# Designing a nanobody against an Enterobacterales N-acetyltransferase

A glutamate sits on a strand of this N-acetyltransferase from Enterobacterales, its charged side chain beside a helix rich in leucines. Our binder is a nanobody placed over this mixed surface. Every structure and every effect on binding described here comes from a model's predictions, and none is measured.

Target sequence: MKIVPYEPQHLLLIKPQPSQESLERTPERAAQLAQYESFTGLIGDRVVAIGGLVELNPIRAYLYLIVTDDIQHQWIQLYRVARRLIGLALNDYIRLETLSAFPEADRWLELIGFQFEGVMRRAGPDGCDAKMYSIVRVDDAVHTISQQ

Starting nanobody: QVQLVESGGGLVQPGGSLRLSCAASGSTSGFNIRGWYRQAPGKQRELVAHIYSLGLTKYADSVKGRFTISRDNAKNTVYLQMNSLKPEDTAVYYCNEKRGRFDFGLGGGFEITDSWGQGTQVTVSS

Numbering runs sequentially along each chain, without an antibody scheme. The glutamate is target E37, and at the start binder F31 in the CDR1 loop and Y52 and S53 in CDR2 surround it. Binder F31 and L54 touch the helix carrying target L85, while CDR3 forms backbone hydrogen bonds with target Q35 and E55. Each candidate is made from the current lead and compared with it.

1. What happens if I33R, Y52K and F110W change all three loops at once? The candidate is far less likely to bind, by the model, and we keep the starting design. Binder Y52 had rested on target P5 and E37, F110 lay against target Q32, Q35 and Y36, and I33 only grazed the surface. The new charges or the larger ring may fit poorly, but without a reliable pose we cannot tell which.

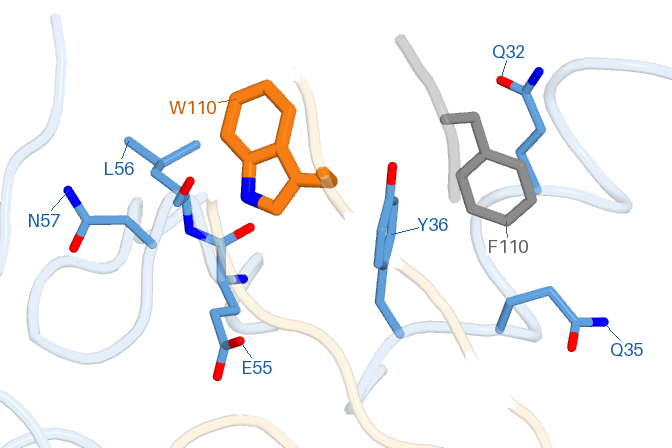
F110W laid onto the earlier pose near target Q32, Q35 and Y36, with the old side chain gray, the new one orange and target residues blue. These views use one predicted model apiece and draw its polar contacts as dashes; some don't hold up in repeat predictions, and the text doesn't count them.

2. How does F104M, in CDR3, fare? It is predicted to bind better and becomes the current lead. Both side chains lie against target L56, so the partner is unchanged. Flexible methionine may simply settle against that leucine more easily than a rigid ring.

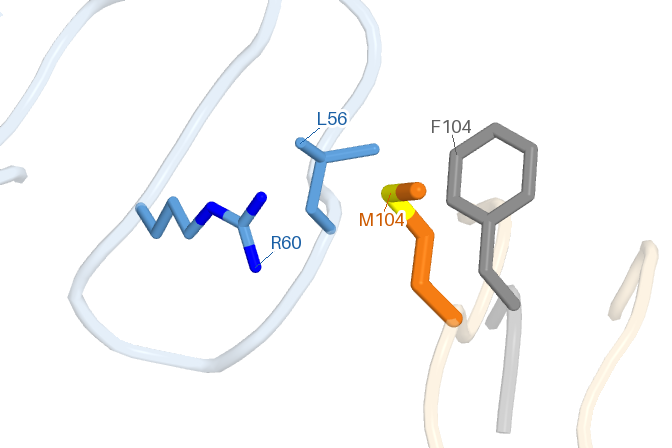
F104M beside target L56 and R60.

3. What about F31L in CDR1, with K98R and D103N in CDR3? The modelled interaction gets stronger, and all three are carried forward. Binder L31 gives up target L85 and L88 but still touches E37, L53, A89 and Y93. Binder R98 hydrogen-bonds to target Q35, where lysine only made contact, while N103 stays marginal and binder R99 loses its salt bridge to target E55. Arginine is a good donor for a glutamine oxygen, but we cannot credit any one substitution.

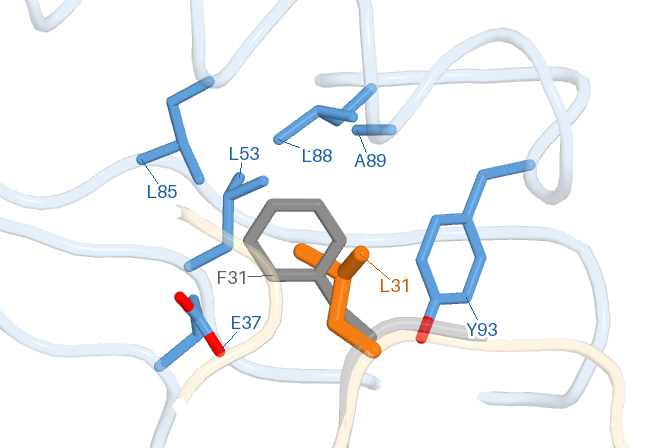
F31L among target E37, L53, L85, L88, A89 and Y93.

4. Does N32S, in CDR1, make a difference? It is predicted to be neutral and is set aside. Asparagine and serine alike only brush target E37. Elsewhere, binder S53 gains a hydrogen bond to E37 as binder S29 loses one to target D92, changes that may offset each other.

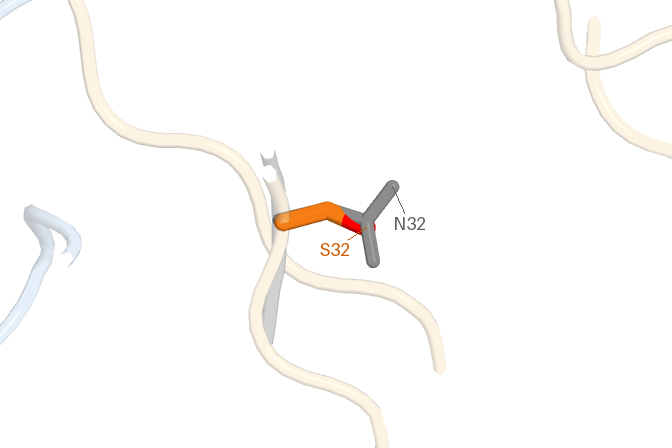
N32S, with no target residue close enough to be drawn.

5. Suppose we combine I33Q in CDR1 with S53Y and L56R in CDR2? Predicted binding is far worse, so the current lead stands. Before, binder I33 touched target Q35, S53 had a backbone hydrogen bond with target E37, and binder L56 covered target I3 and P5. Arginine may suit that nonpolar patch badly, but the model cannot place this candidate with confidence, and the cause stays open.

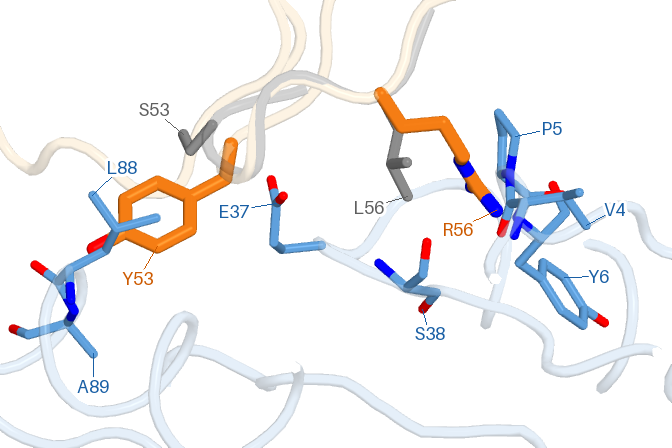
L56R and S53Y laid onto the earlier pose, near target V4, P5, E37, L88 and A89.

6. What does F110P do in CDR3? The modelled interaction stays about the same, and we retain phenylalanine. Proline keeps the contact with target Q32 and lets go of Q35 and Y36. Apparently the ring's broad coverage adds little here.

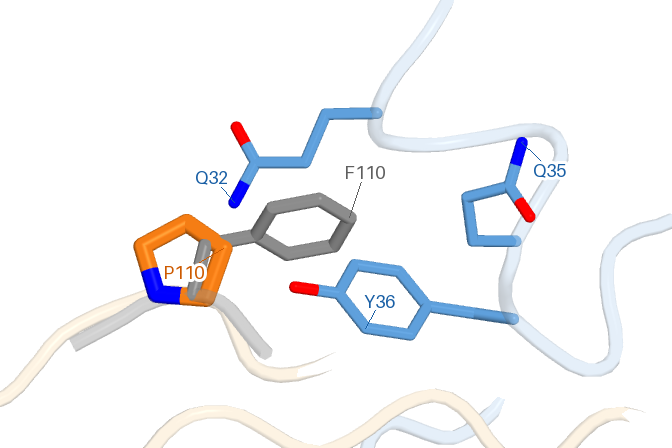
F110P beside target Q32, Q35 and Y36.

7. And L31S, K58D and E111S, one in each loop? Together they are predicted to weaken binding, and none is kept. Binder S31 hydrogen-bonds to target E37 but loses leucine's packing against target L53, A89 and Y93. Binder D58 puts a negative charge near target E7, where lysine had formed a salt bridge. Either could explain the decline, whereas position 111 has no steady contact before or after.

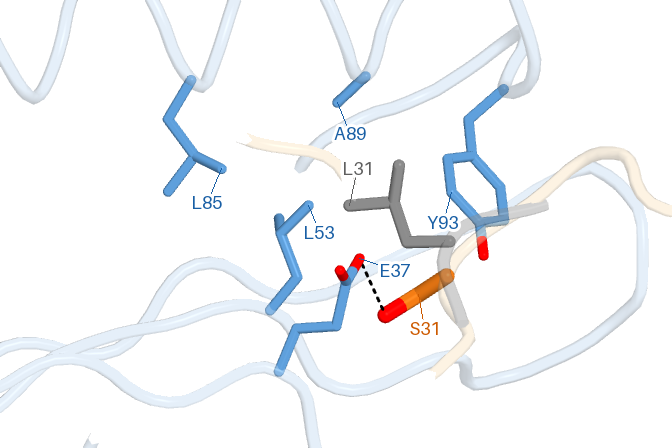
L31S among target E37, L53, A89 and Y93.

8. Does adding a hydroxyl to CDR3, through F102Y, matter? By the model, binding is about as likely as before, and F102 stays. Both residues pair with target E55 backbone to backbone, a bond that needs no particular side chain.

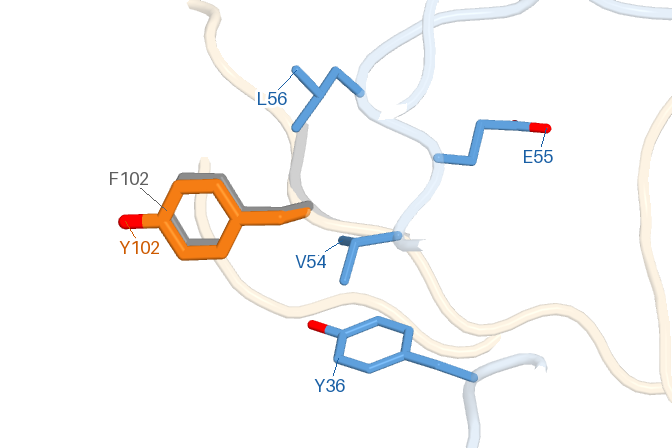
F102Y near target Y36, V54, E55 and L56.

9. What follows from R98K, M104F and F110R, all in CDR3? This candidate is predicted to bind worse and is dropped. Binder K98 lacks arginine's hydrogen bond to target Q35, R110 keeps only target Q32 of the ring's partners, and F104 still touches target L56. Undoing the methionine of candidate 2 probably contributes, though the other substitutions may too.

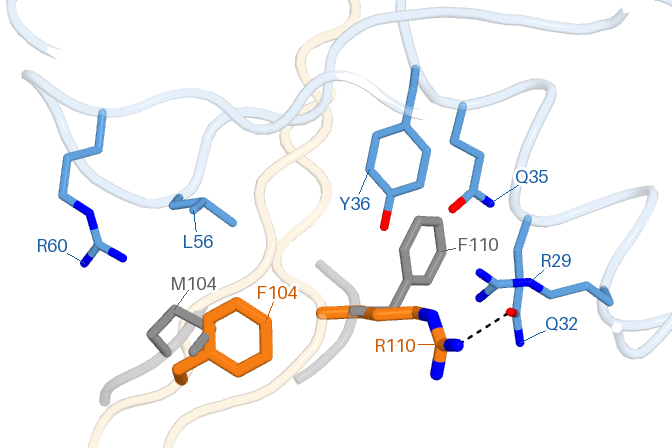
F110R and M104F with target Q32, Q35, Y36 and L56.

10. Where do L54T and L56F in CDR2, with F102L in CDR3, take us? The modelled interaction gets much weaker, and the current lead is unchanged. Binder T54 keeps its backbone hydrogen bonds but packs only against target L85, where leucine also covered R84 and L88. Binder F56 adds target F39 to its contacts, and L102 preserves the backbone bond to target E55. Thinner packing on the helix may be responsible, as may the loss of binder G100's backbone bond to target Q35.

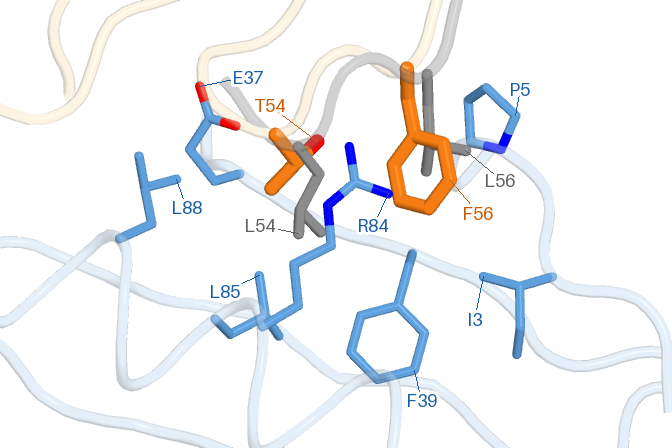
L54T and L56F with target I3, P5, F39, R84, L85 and L88.

11. What if CDR1 takes a positive charge, through L31R? The substitution is predicted to be strongly deleterious, so leucine stays. Arginine forms a salt bridge with target E55 and still engages Y93, but it abandons target E37, L53 and A89. Binder G100 also loses its bond to target Q35. The new charge pair seems unable to repay the lost packing and backbone bonding.

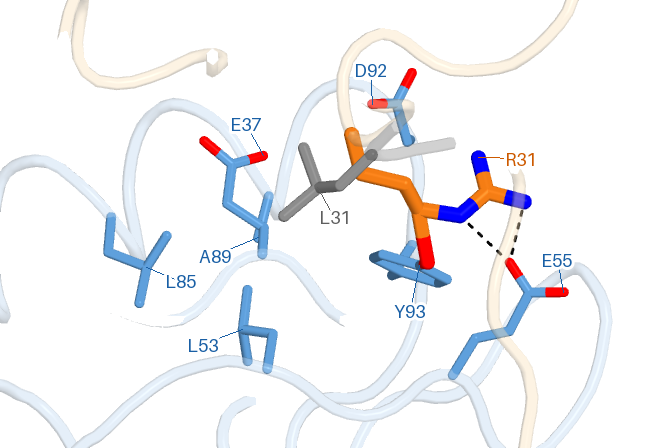
L31R among target E37, L53, E55, A89 and Y93.

12. How do N32S, K58L and I112V, spread over the three loops, turn out? They are predicted to strengthen binding and give us a new current lead. Binder S32 gains a backbone hydrogen bond with target E37, L58 trades the salt bridge for packing against target P5 and E7, and V112 stays on target Q35. Binder R99 also regains its salt bridge to target E55. Leucine plausibly suits the nonpolar proline ring, and N32S alone was neutral, but the gain belongs to the combination.

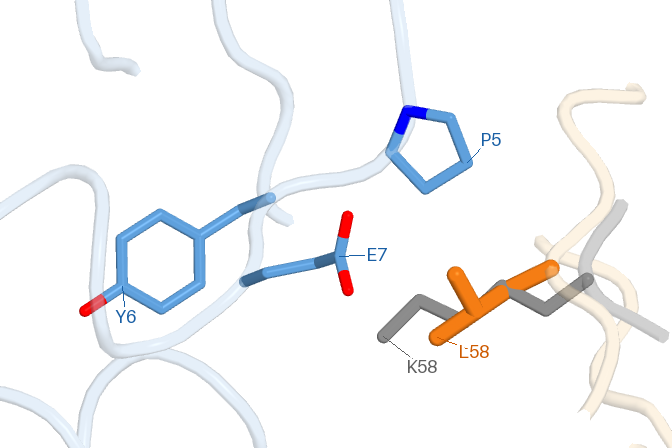
K58L beside target P5, Y6 and E7.

13. Can the model tell isomers apart, as in L54I in CDR2? It can: the candidate is predicted to bind worse, and we keep leucine. Isoleucine still touches target R84 and L85 but loses V81 and the backbone hydrogen bond with R84. Binder L31 and S32 lose backbone bonds too. Like the threonine of candidate 10, isoleucine branches close to the backbone, a shape that may sit awkwardly against this helix.

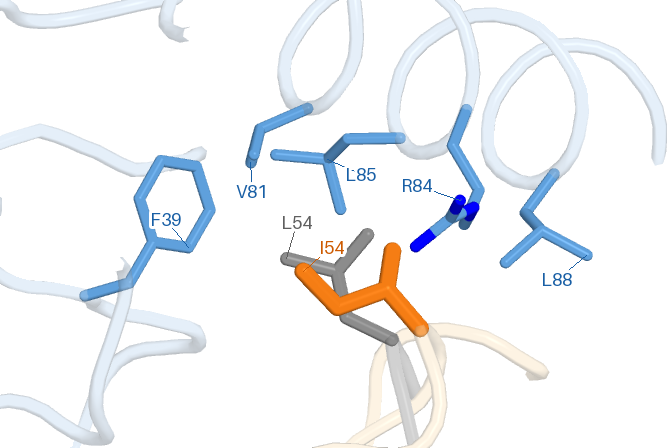
L54I with target V81, R84, L85 and L88.

14. What comes of putting a ring into CDR1 with S29Y? Predicted binding hardly moves, and the substitution is left behind. Serine only skims target P58 and D92, and tyrosine only skims D92, so the added bulk finds no real partner.

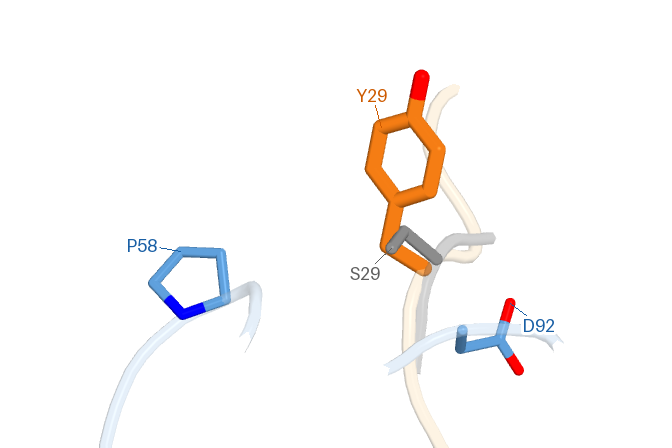
S29Y near target P58 and D92.

15. And the same ring in CDR3, with G100Y? By the model, this candidate is far less likely to bind, so glycine remains. Binder G100 had paired its backbone with that of target Q35, and with tyrosine no dependable pose emerges. That close approach may leave no room for a large side chain, or may need a bend that glycine adopts easily.

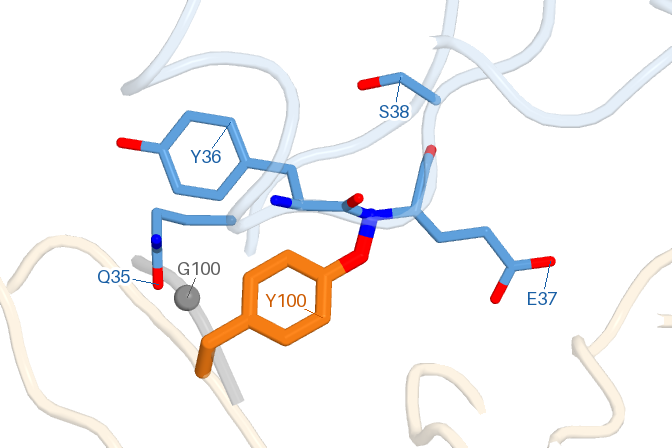
G100Y with target Q35, Y36, E37 and S38.

16. Does T57F, in CDR2, change the picture? Its predicted effect is neutral, and we stay with threonine. Neither residue does more than graze target P5, so the extra nonpolar surface appears to go unused.

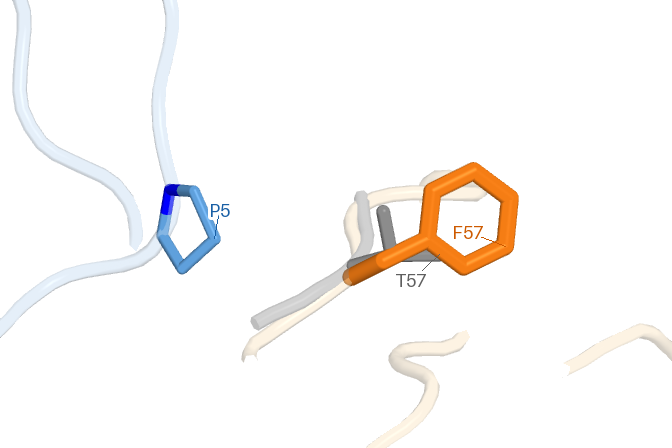
T57F near target P5.

17. What does S53Y do by itself in CDR2? It is predicted to be beneficial and joins the current lead. Tyrosine gives up serine's side-chain hydrogen bond to target E37 but keeps the backbone one. It lies against target E37, L85, L88 and A89, and hydrogen-bonds to D92 and the backbone of L88 and A89. A ring with a polar tip seems well matched to this mixed surface. Candidate 5 carried the same substitution, so a poor combination need not condemn each member.

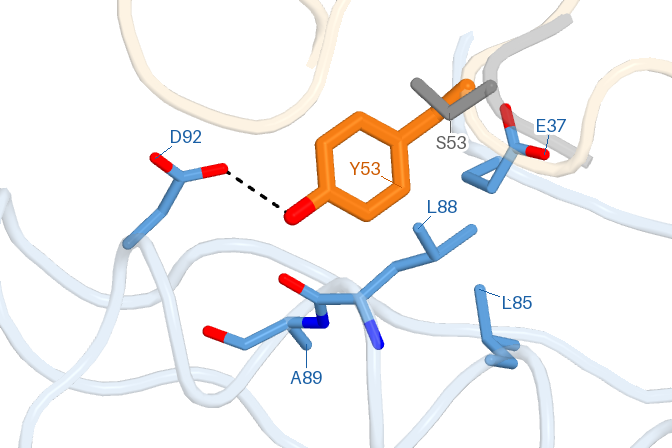
S53Y among target E37, L85, L88, A89 and D92.

18. What is the effect of removing one carbon from CDR1, with I33V? The modelled interaction gets much weaker, and isoleucine stays. Binder I33 only brushed target A34, Q35 and Y36. Now binder V33 and S32 gain backbone hydrogen bonds with target E37, while binder L54 loses its own. These contacts do not explain so large a drop.

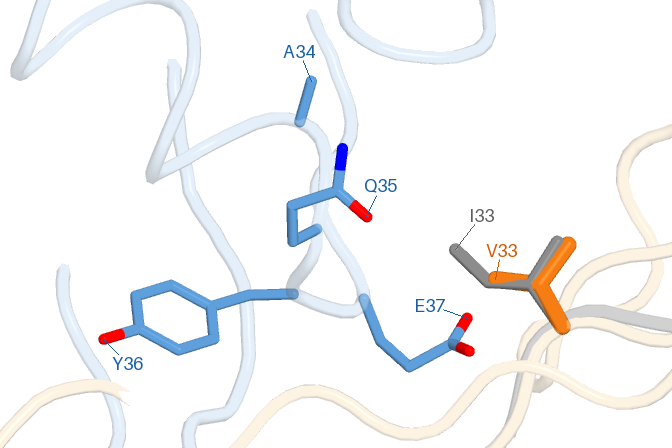
I33V near target A34, Q35, Y36 and E37.

The best design overall is candidate 17, which carries F31L, N32S, S53Y, K58L, K98R, D103N, F104M and I112V. It is predicted to bind far better than the start, and its interface is modelled with confidence.

Final nanobody: QVQLVESGGGLVQPGGSLRLSCAASGSTSGLSIRGWYRQAPGKQRELVAHIYYLGLTLYADSVKGRFTISRDNAKNTVYLQMNSLKPEDTAVYYCNERRGRFNMGLGGGFEVTDSWGQGTQVTVSS

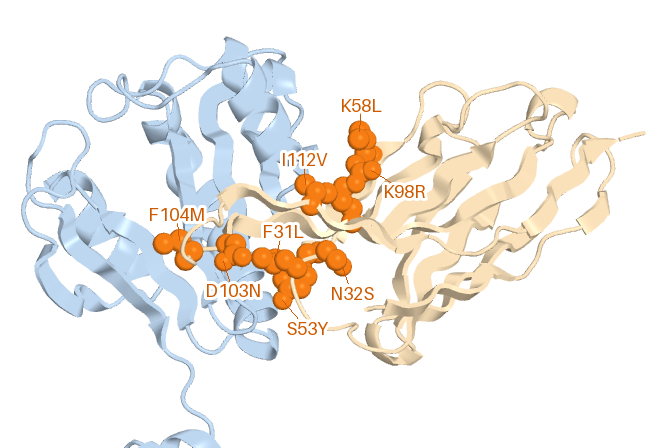
The whole final complex, with the target pale blue, the binder pale orange and side chains that differ from the start as orange spheres.

So what does this target want from a binder? Around target E37 and the neighbouring helix, the predictions favor leucine at binder position 31, tyrosine at 53 for both packing and hydrogen bonds, and leucine at 54. Binder Y52 and L56 cover the strand around target P5, and leucine at 58 does well as part of a combination. In CDR3, the predictions favor glycine at 100 for its backbone bond to target Q35 and methionine at 104 against target L56. Arginine at 98 also bonds to Q35, though its contribution is never isolated, and either phenylalanine or tyrosine at 102 supplies the backbone bond to target E55.

The predictions argue against serine or arginine at binder position 31, branching near the backbone at 54, bulk at 100 and, more tentatively, an acid at 58. They also favor leaving I33 alone, since every candidate that changes it fares far worse. Adding rings at the fringe, at binder positions 29 and 57, brings no predicted gain.